# Reading a nanobody interface one substitution at a time

The target is a CPCC family cysteine-rich protein from Flavobacteriaceae, a family named for its Cys-Pro-Cys-Cys motif; the chain used here may be one domain of it.

Target sequence: MERQQAIEEYSKIKLTELSQKERAEQLEVMTLEDWSDMDEWNSLPKSIQKEFEYGVEIKNPQSEKYNSVLMIWLKYSLQSVTNEFLSEKLNIDTIIGEPVELESCPCCGYRTIGERGNYDICKVCWWEDDGQDNQHSEQVMGGPNYGISLVMGRYNYLVYGLYDPKRTDLMEKKAEEREYKRGRIFEIIDNEYLVEKGTDWRWKITIA

The binder is a nanobody, a single antibody domain of 112 residues. Its numbering runs sequentially along the chain, not by an antibody scheme.

Starting nanobody: EVQLVESGGGLVQAGGSLRLSCVASGITISDNKMAWYRQPPGNERDWVATILDTILFYADSVKGRFTVSRDNAKNTLYLQMNSLEPEDTATYYCWDLDDNIWGQGTLVTVSS

Structure prediction before any mutation:
């Protein structure tokens, strides 16, 4: 199966799995985003496009007329997912084509970040990439990750599954790790050091 | 089909012990990051413990009373709970962090 066909088929499944609440929330988010660079968006009926260009409240988010809108978002969100994951979810043998290459999240190491330092949110660990990396990992930067340094985000991800263990509301939204390729590997060694495999970087764990 | 199934919950007196099991099927959990969470009635899920490779992490409220272990031959995660307190009353869930799969939970009720 060609990769874009597999993405289409899996997106159709995901569309049917959206709850009424998830559907409404996602359509609202899309009223705040600019989709005008996408050919598929520009092929939608102009009346539908206008409902999103002005940020107007979506009065009937359950209407089937928005299925094509949600399909655009779903397919876009799957462009970097591994062929192995798609094959498994679709129960097919072979997918032809390659995922869009992404950068490694500096917190969990999975390839979920488009451009480093552009505030992309990692779907695996929920870290928002402010451009921090190993050289500044111990600093709290006062940005979108609140009071959490990158090194603490790495520790929290490894132990609790998210960069911030207080964000229990995000556990259900977290992507599977196998959904994405792994680019960087962070480990706890001997309950003493947090390390990045294949580099000189390490942090002595100072958490009681 | 990939599943985690918890068992071993029930009613126990304060000071008692229970051992919870989480049996995995359709996946192998021996090398995965695994955790126990609990949800007290009417409250949010709270972290209890994590096993990361051979390293064990515990919430302060359960340290010294609870022990996580894993039996790779049985593809099973355990939570040994000793010196149980009424505040330990909750539905207990196992979580495969690598695959983001939750069990359905097992209810533990600790009576005073």
């Amino acid at each position: 199966m060609e990769r874009q066909q597999a993405i289409e088929e899996y997106s159709k499944i995901k569309l049917t799995e959206l709850s009424q609440k998830e559907r409404a929330e996602q359509l609202e988010v899309m009223t705040l985003e600019d989709w005008s660079d996408m050919d598929e968006w520009n092929s939608l009926p102009k009346s539908i496009q206008k409902e999103f260009e002005y940020g107007v409240e979506i009065k009937n988010p359950q209407s089937e007329k928005y299925n094509s809108v949600l399909m655009i978002w779903l397919k876009y969100s799957l462009q970097s997912v591994t062929n192995e994951f798609l094959s498994e979810k679709l129960n097919i043998d072979t997918i032809i084509g390659e995922p869009v290459e992404l950068e490694s999240c500096p917190c969990c190491g999975y390839r979920t970040i488009g451009e480093r330092g552009n505030y992309d949110i990692c779907k695996v660990c929920w870290w928002e990439d402010d451009g921090q990396d190993n050289q500044h990992s111990e600093q709290v930067m006062g940005g979108p990750n609140y009071g959490i340094s990158l090194v603490m985000g790495r520790y929290n991800y490894l132990v609790y599954g998210l960069y911030d263990p207080k964000r229990t509301d995000l556990m259900e939204k977290k992507a599977e790790e196998r959904e994405y390729k792994r680019g960087r590997i962070f480990e706890i060694i001997d309950n003493e050091y947090l390390v990045e495999k294949g580099t000189d970087w390490r942090w002595k764990i100072t958490i009681a | 089909e990939v599943q985690l199934v918890e068992s071993g919950g029930g009613l126990v007196q304060a000071g008692g012990s229970l051992r919870l099991s989480c049996v995995a099927s359709g996946i192998t959990i021996s090398d995965n990051k695994m955790a126990w969470y609990r949800q007290p009635p009417g409250n949010e899920r709270d972290w209890v413990a994590t096993i990361l490779d051979t390293i064990l992490f515990y919430a302060d409220s359960v340290k010294g009373r609870f022990t996580v272990s894993r039996d790779n031959a049985k593809n099973t995660l355990y939570l040994q709970m000793n010196s149980l307190e009424p505040e330990d009353t909750a539905t207990y869930y196992c979580w495969d962090l690598d695959d983001n799969i939750w069990g359905q939970g097992t209810l533990v009720t600790v009576s005073s």

The site on the target mixes greasy and charged surface. Helices supply Y155, Y157, L158, V159, Y160 and M171, along with the charged E177 and R178. Loops add G161, L162, K174, E176 and N191, and a strand contributes I188. The starting nanobody meets this surface with all three of its CDR loops and part of its framework.

Each candidate below changes the incumbent, the best design so far. Every structure and every verdict here is computed; nobody has measured binding.

## W95->E

W95 sits in the binder's CDR3, and here it becomes glutamate. So here's the deal with the W95->E variant: it is predicted to bind the target far worse, and the incumbent stays. The tryptophan lies against the target's M171 and K174, whereas the model finds no dependable placement for the glutamate variant. A likely reason is that a small, charged side chain can't replace the broad aromatic surface that covered M171.

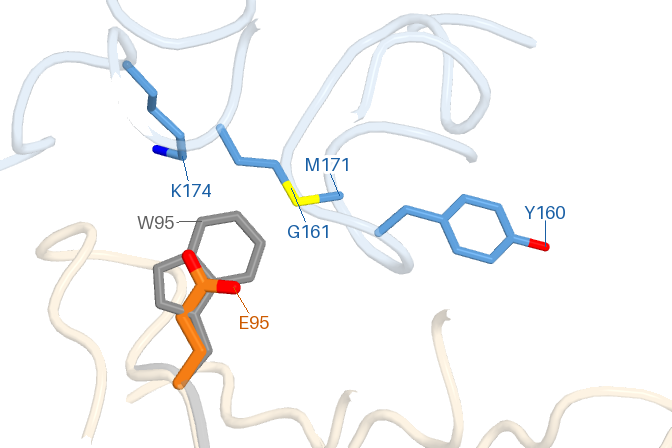
W95->E laid onto the earlier design's pose, with the old side chain gray, the new one orange, and target residues Y160, G161, M171 and K174 blue. Dashes in these pictures mark polar contacts in a single prediction; a bond that most other predictions lack is treated as absent in the text.

## D98->N

Also in CDR3, D98 becomes asparagine. Scoring of D98->N against the target places it above the running best, as a prediction, and it becomes the new incumbent. D98 shares a backbone-to-backbone hydrogen bond with the target's E177, but its negative side chain also sits near that residue's negative charge. Asparagine keeps the hydrogen bond and is neutral, so the gain probably comes from removing the repulsion.

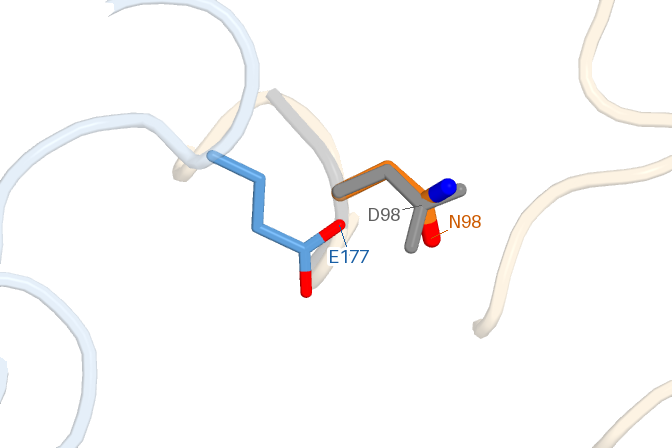
D98->N beside the target's E177.

## T28->D

T28, in CDR1, becomes aspartate. With T28->D in place, predicted binding to the target is about the same as for the running best, so the incumbent is kept. Neither the threonine nor the aspartate has a steady target contact, which fits a change that hardly registers.

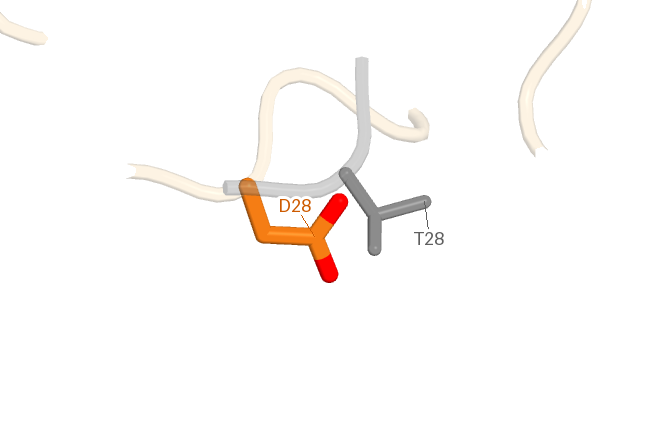
T28->D, with no target residue close enough to be drawn.

## N98->R

Position 98 changes again, from asparagine to arginine. The N98->R variant has been scored against the running best, and its predicted binding was judged equivalent; N98 stays. The backbone hydrogen bond to the target's E177 survives. Arginine's positive charge might be expected to attract E177, but no salt bridge appears in the model. Neutral and positive side chains both avoid the clash of like charges, which may be why they come out level.

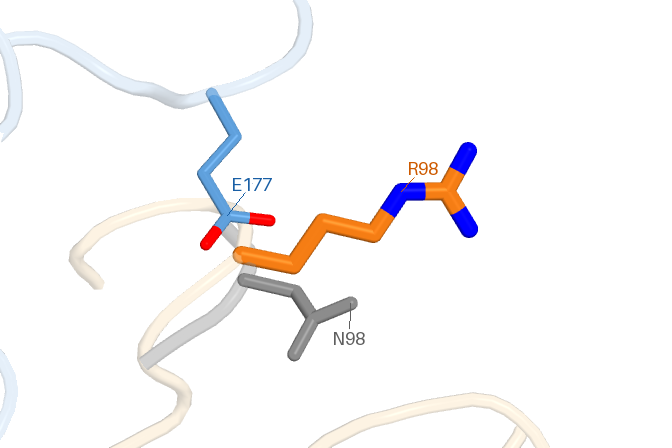
N98->R beside the target's E177.

## L52->Q, N98->Q and D99->E

Three substitutions arrive together, one in CDR2 and two in CDR3. The triple variant's affinity probably sinks far below the running best, and the incumbent is unchanged. Before the change, L52 lightly touches the target's L158 and I188, N98 holds its backbone bond to E177, and D99 lies near E176, a residue of like charge. Afterwards, none of the three has a reliable modelled position. Polar glutamine is a poor match for the greasy patch under L52, but the blame can't be divided among the three.

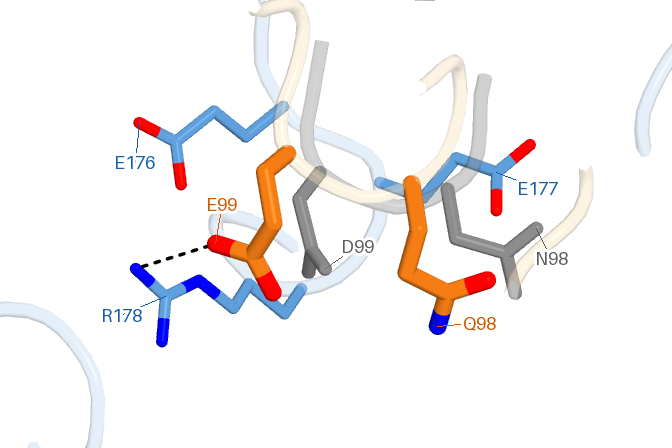
N98->Q and D99->E near the target's E176, E177 and R178.

## I55->R

I55, in CDR2, becomes arginine. The I55->R variant's predicted affinity for the target decreased sharply, and the incumbent stays. The isoleucine rests against the target's I188 and N191; with arginine, the model no longer gives a trustworthy pose. The likely problem is a long, charged side chain where a compact, greasy one had been covering I188.

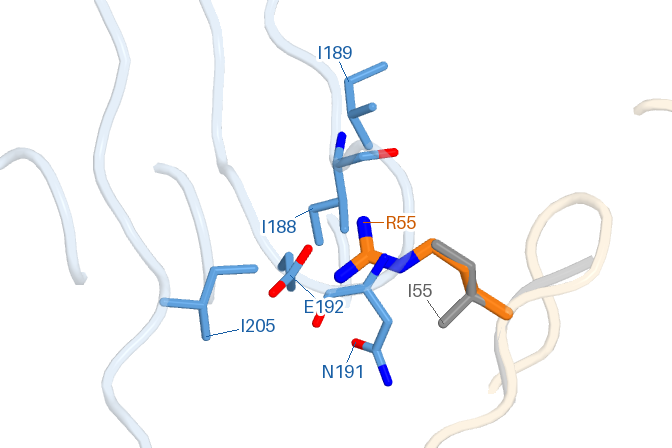
I55->R laid onto the earlier design's pose, with target residues I188, I189, N191, E192 and I205.

## L97->I

L97, in CDR3, becomes isoleucine. So here's the deal with the L97->I variant: it is predicted to bind the target better, and it is carried forward. Both side chains pack against the target's G161. With isoleucine, residue 97 also forms a hydrogen bond from its own backbone to K174. The two residues are equally greasy and similar in size, so the gain may come from isoleucine's different shape favoring a slightly better loop position.

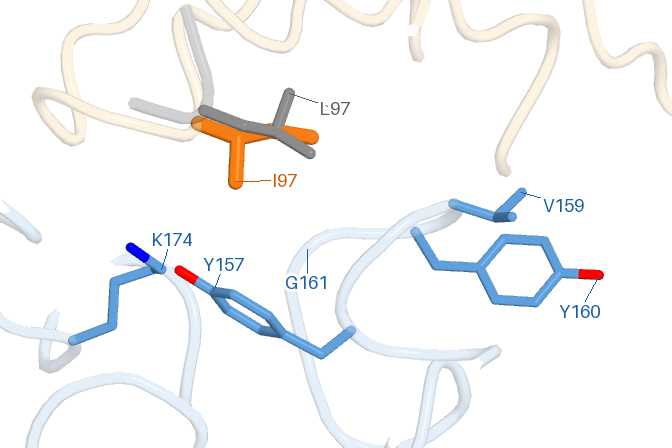
L97->I with target residues Y157, V159, Y160, G161 and K174.

## L52->R

L52, in CDR2, becomes arginine, this time with nothing else changed. Scoring of L52->R against the target places it far below the running best, as a prediction, and L52 is retained. The leucine packs against the target's L158 and I188, while the arginine keeps only L158. Nearby, K33 loses its packing on L158 and I55 its touch on N191. A charged side chain probably sits badly against this greasy patch.

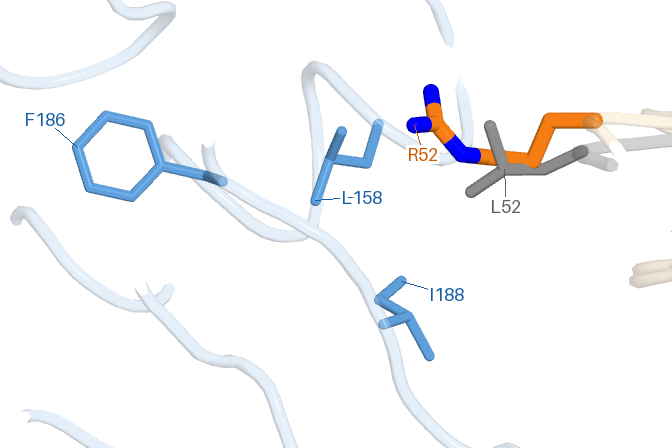
L52->R with target residues L158, F186 and I188.

## I55->T, F57->L and D99->E

Two CDR2 substitutions join one in CDR3. With all three in place, predicted binding to the target is far weaker than for the running best, and none is kept. Previously I55 covers the target's I188 and N191, F57 packs on Y155, V159 and I188, and D99 forms a salt bridge with R178 while lying near E176. None of these contacts can be read with confidence in the variant. Threonine and leucine both offer less greasy or aromatic surface than the residues they replace, though the trial can't say which change matters most.

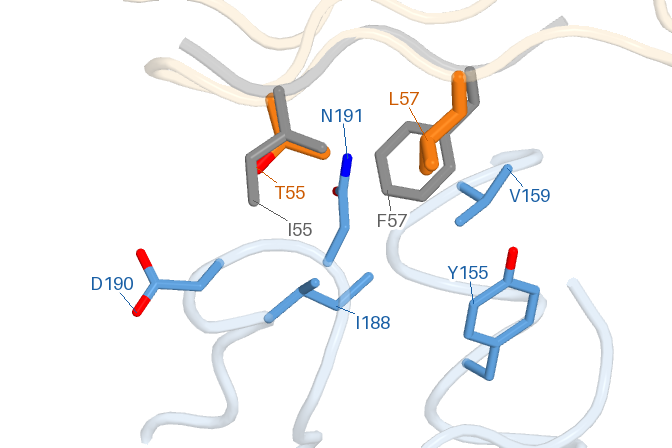
I55->T and F57->L with target residues Y155, V159, I188, D190 and N191.

## T28->D on the newer incumbent

The CDR1 substitution T28->D returns, now alongside N98 and I97. The variant has been scored against the running best, and its predicted binding was again judged equivalent, so T28 stays for now. As before, neither side chain steadily touches the target. The CDR3 changes made since the first attempt don't alter that picture.

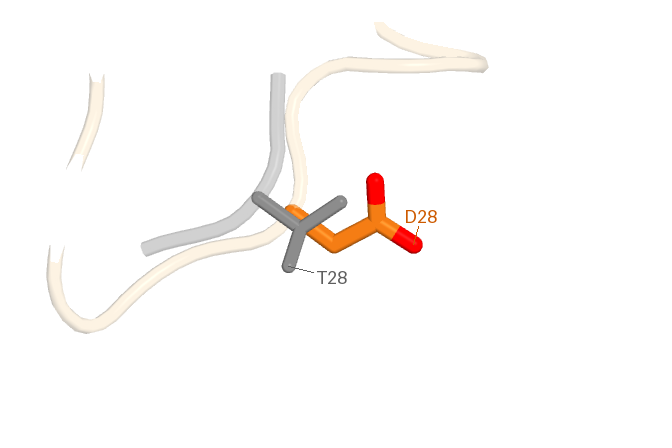
T28->D on the newer incumbent, again with no target residue close enough to be drawn.

## N32->D, I97->W and N100->L

One CDR1 substitution is combined with two in CDR3. The triple variant's affinity probably sinks far below the running best, and the incumbent holds. N32 has no steady target contact. I97 packs on the target's G161 and has its backbone bond to K174, while N100's side chain hydrogen-bonds to the backbone of M171 and K174. The variant has no dependable pose. Bulky tryptophan may crowd the space by G161, and leucine can't make N100's hydrogen bonds, but the separate effects are unknown.

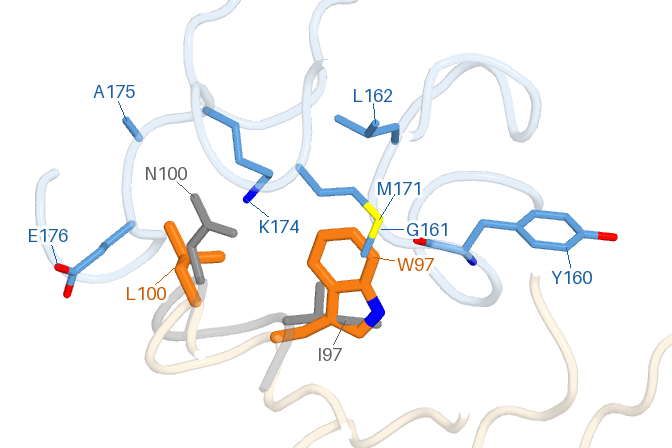
I97->W and N100->L with target residues Y160, G161, L162, M171, K174, A175 and E176.

## T28->D, S30->G and K33->R

All three substitutions fall in CDR1. Together, they increased predicted affinity for the target, and all three are carried forward. Residues 28 and 30 have no steady target contact before or after. K33 has a salt bridge with the target's E177 and packs on Y157 and L158. R33 keeps the salt bridge and the L158 packing, and its side chain adds hydrogen bonds to the backbone of Y157 and L158. Arginine's greater capacity for hydrogen bonding is the likeliest source of the gain, although S30->G was never tested alone.

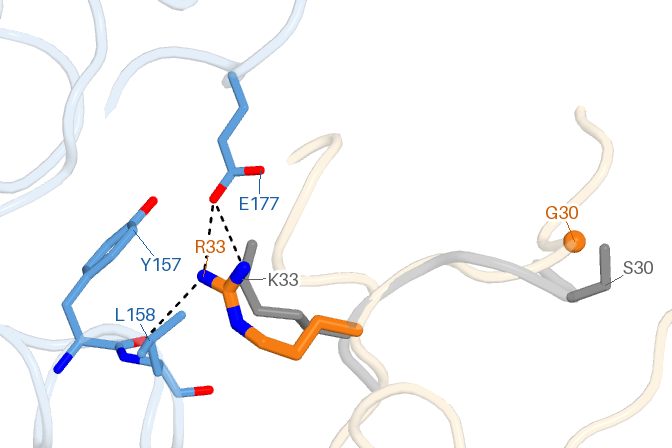
S30->G and K33->R with target residues Y157, L158 and E177.

## L52->N, F57->W and N98->A

This candidate changes two CDR2 residues and one in CDR3. So here's the deal with the triple variant: it is predicted to bind the target worse, and the incumbent remains. L52 had packed on the target's I188, and asparagine has no steady contact. W57 keeps F57's packing on V159 and I188 and adds a hydrogen bond to N191. A98 keeps the backbone bond to E177 but loses N98's packing there. The lost greasy contact at 52 may outweigh the tryptophan's extra bond, though the combination leaves this open.

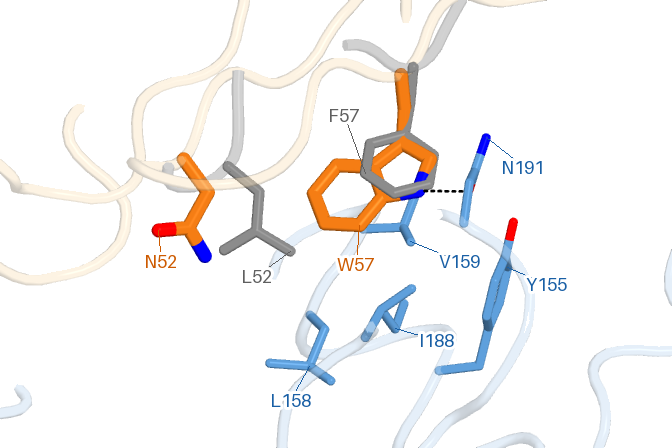
L52->N and F57->W with target residues Y155, L158, V159, I188 and N191.

## F57->Y, N98->H and D99->S

One CDR2 and two CDR3 residues change. Scoring of this trio against the target places it far below the running best, as a prediction, and it is dropped. The incumbent's F57 packs on the target's V159 and I188, N98 holds E177, and D99 pairs with R178. No dependable contacts remain to compare. Serine has no charge with which to keep the salt bridge to R178, a plausible part of the loss but not an isolated one.

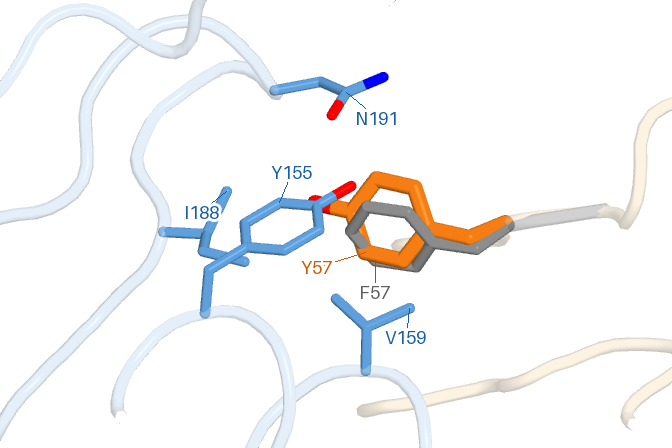
F57->Y laid onto the earlier design's pose, with target residues Y155, V159, I188 and N191.

## N98->D

Position 98 goes back to its original aspartate, now alongside R33 and I97. With N98->D in place, predicted binding to the target is weaker than for the running best, so N98 stays. The backbone hydrogen bond to the target's E177 is no longer seen, and like charges face each other again. R33 gains contacts with Y157, but R45, W95 and N100 each lose one elsewhere. Renewed repulsion from E177 is the simplest explanation, and it mirrors the earlier gain from D98->N.

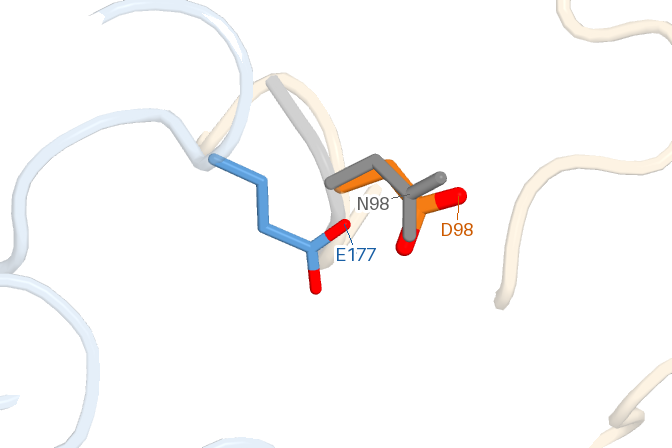
N98->D beside the target's E177.

## F57->N, D99->K and N100->D

The last candidate changes one CDR2 residue and two in CDR3. It has been scored against the running best, and its predicted binding was judged far worse. F57 had packed on the target's V159 and I188, D99 had paired with R178, and N100 had bonded to the backbone of M171 and K174. The variant has no reliable pose. Lysine at 99 would put positive charge near positive R178, a likely handicap, but the three effects can't be separated.

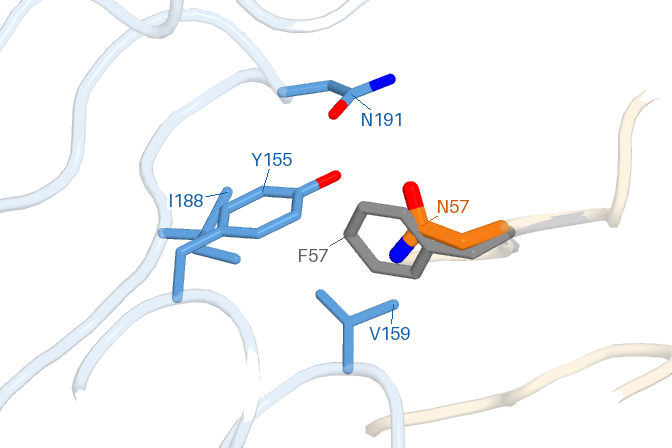
F57->N laid onto the earlier design's pose, with target residues Y155, V159, I188 and N191.

## The best design

The overall best is the starting nanobody with T28->D, S30->G, K33->R, L97->I and D98->N, and it is predicted to bind far better than the start.

Final nanobody: EVQLVESGGGLVQAGGSLRLSCVASGIDIGDNRMAWYRQPPGNERDWVATILDTILFYADSVKGRFTVSRDNAKNTLYLQMNSLEPEDTATYYCWDINDNIWGQGTLVTVSS

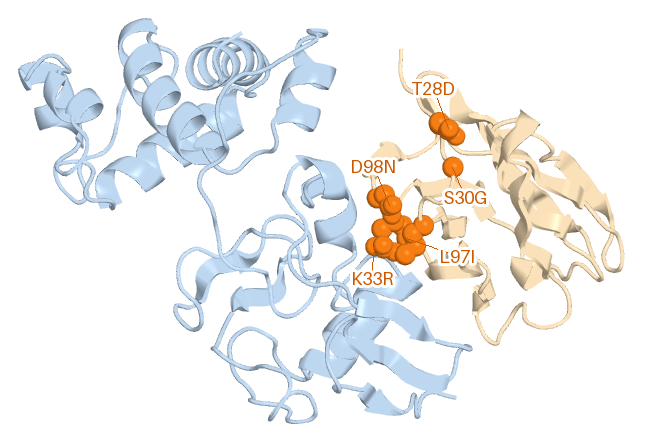
The whole final complex, with the target pale blue, the binder pale orange, and the side chains that differ from the start shown as orange spheres.

## What this target wants from a binder

The predictions favor greasy side chains in CDR2. Leucine at 52 and isoleucine at 55 cover the target's I188, and arginine alone at either position is heavily penalized. An aromatic residue at 57 looks sensible, but every change there came with others, so the preference is tentative.

In CDR3, W95 offers broad aromatic packing around M171, and glutamate is a poor substitute. Position 97 favors isoleucine over leucine. At 98, the safest advice is to avoid negative charge beside E177: asparagine beats aspartate in both directions, and arginine matches asparagine. D99, which pairs with R178, and N100, which bonds to the target's backbone, both look worth keeping, though neither was tested alone.

In CDR1, position 33 wants a positive charge facing E177, with arginine probably better than lysine. Position 28 tolerates aspartate without clear benefit, as expected for a residue that doesn't steadily touch the target.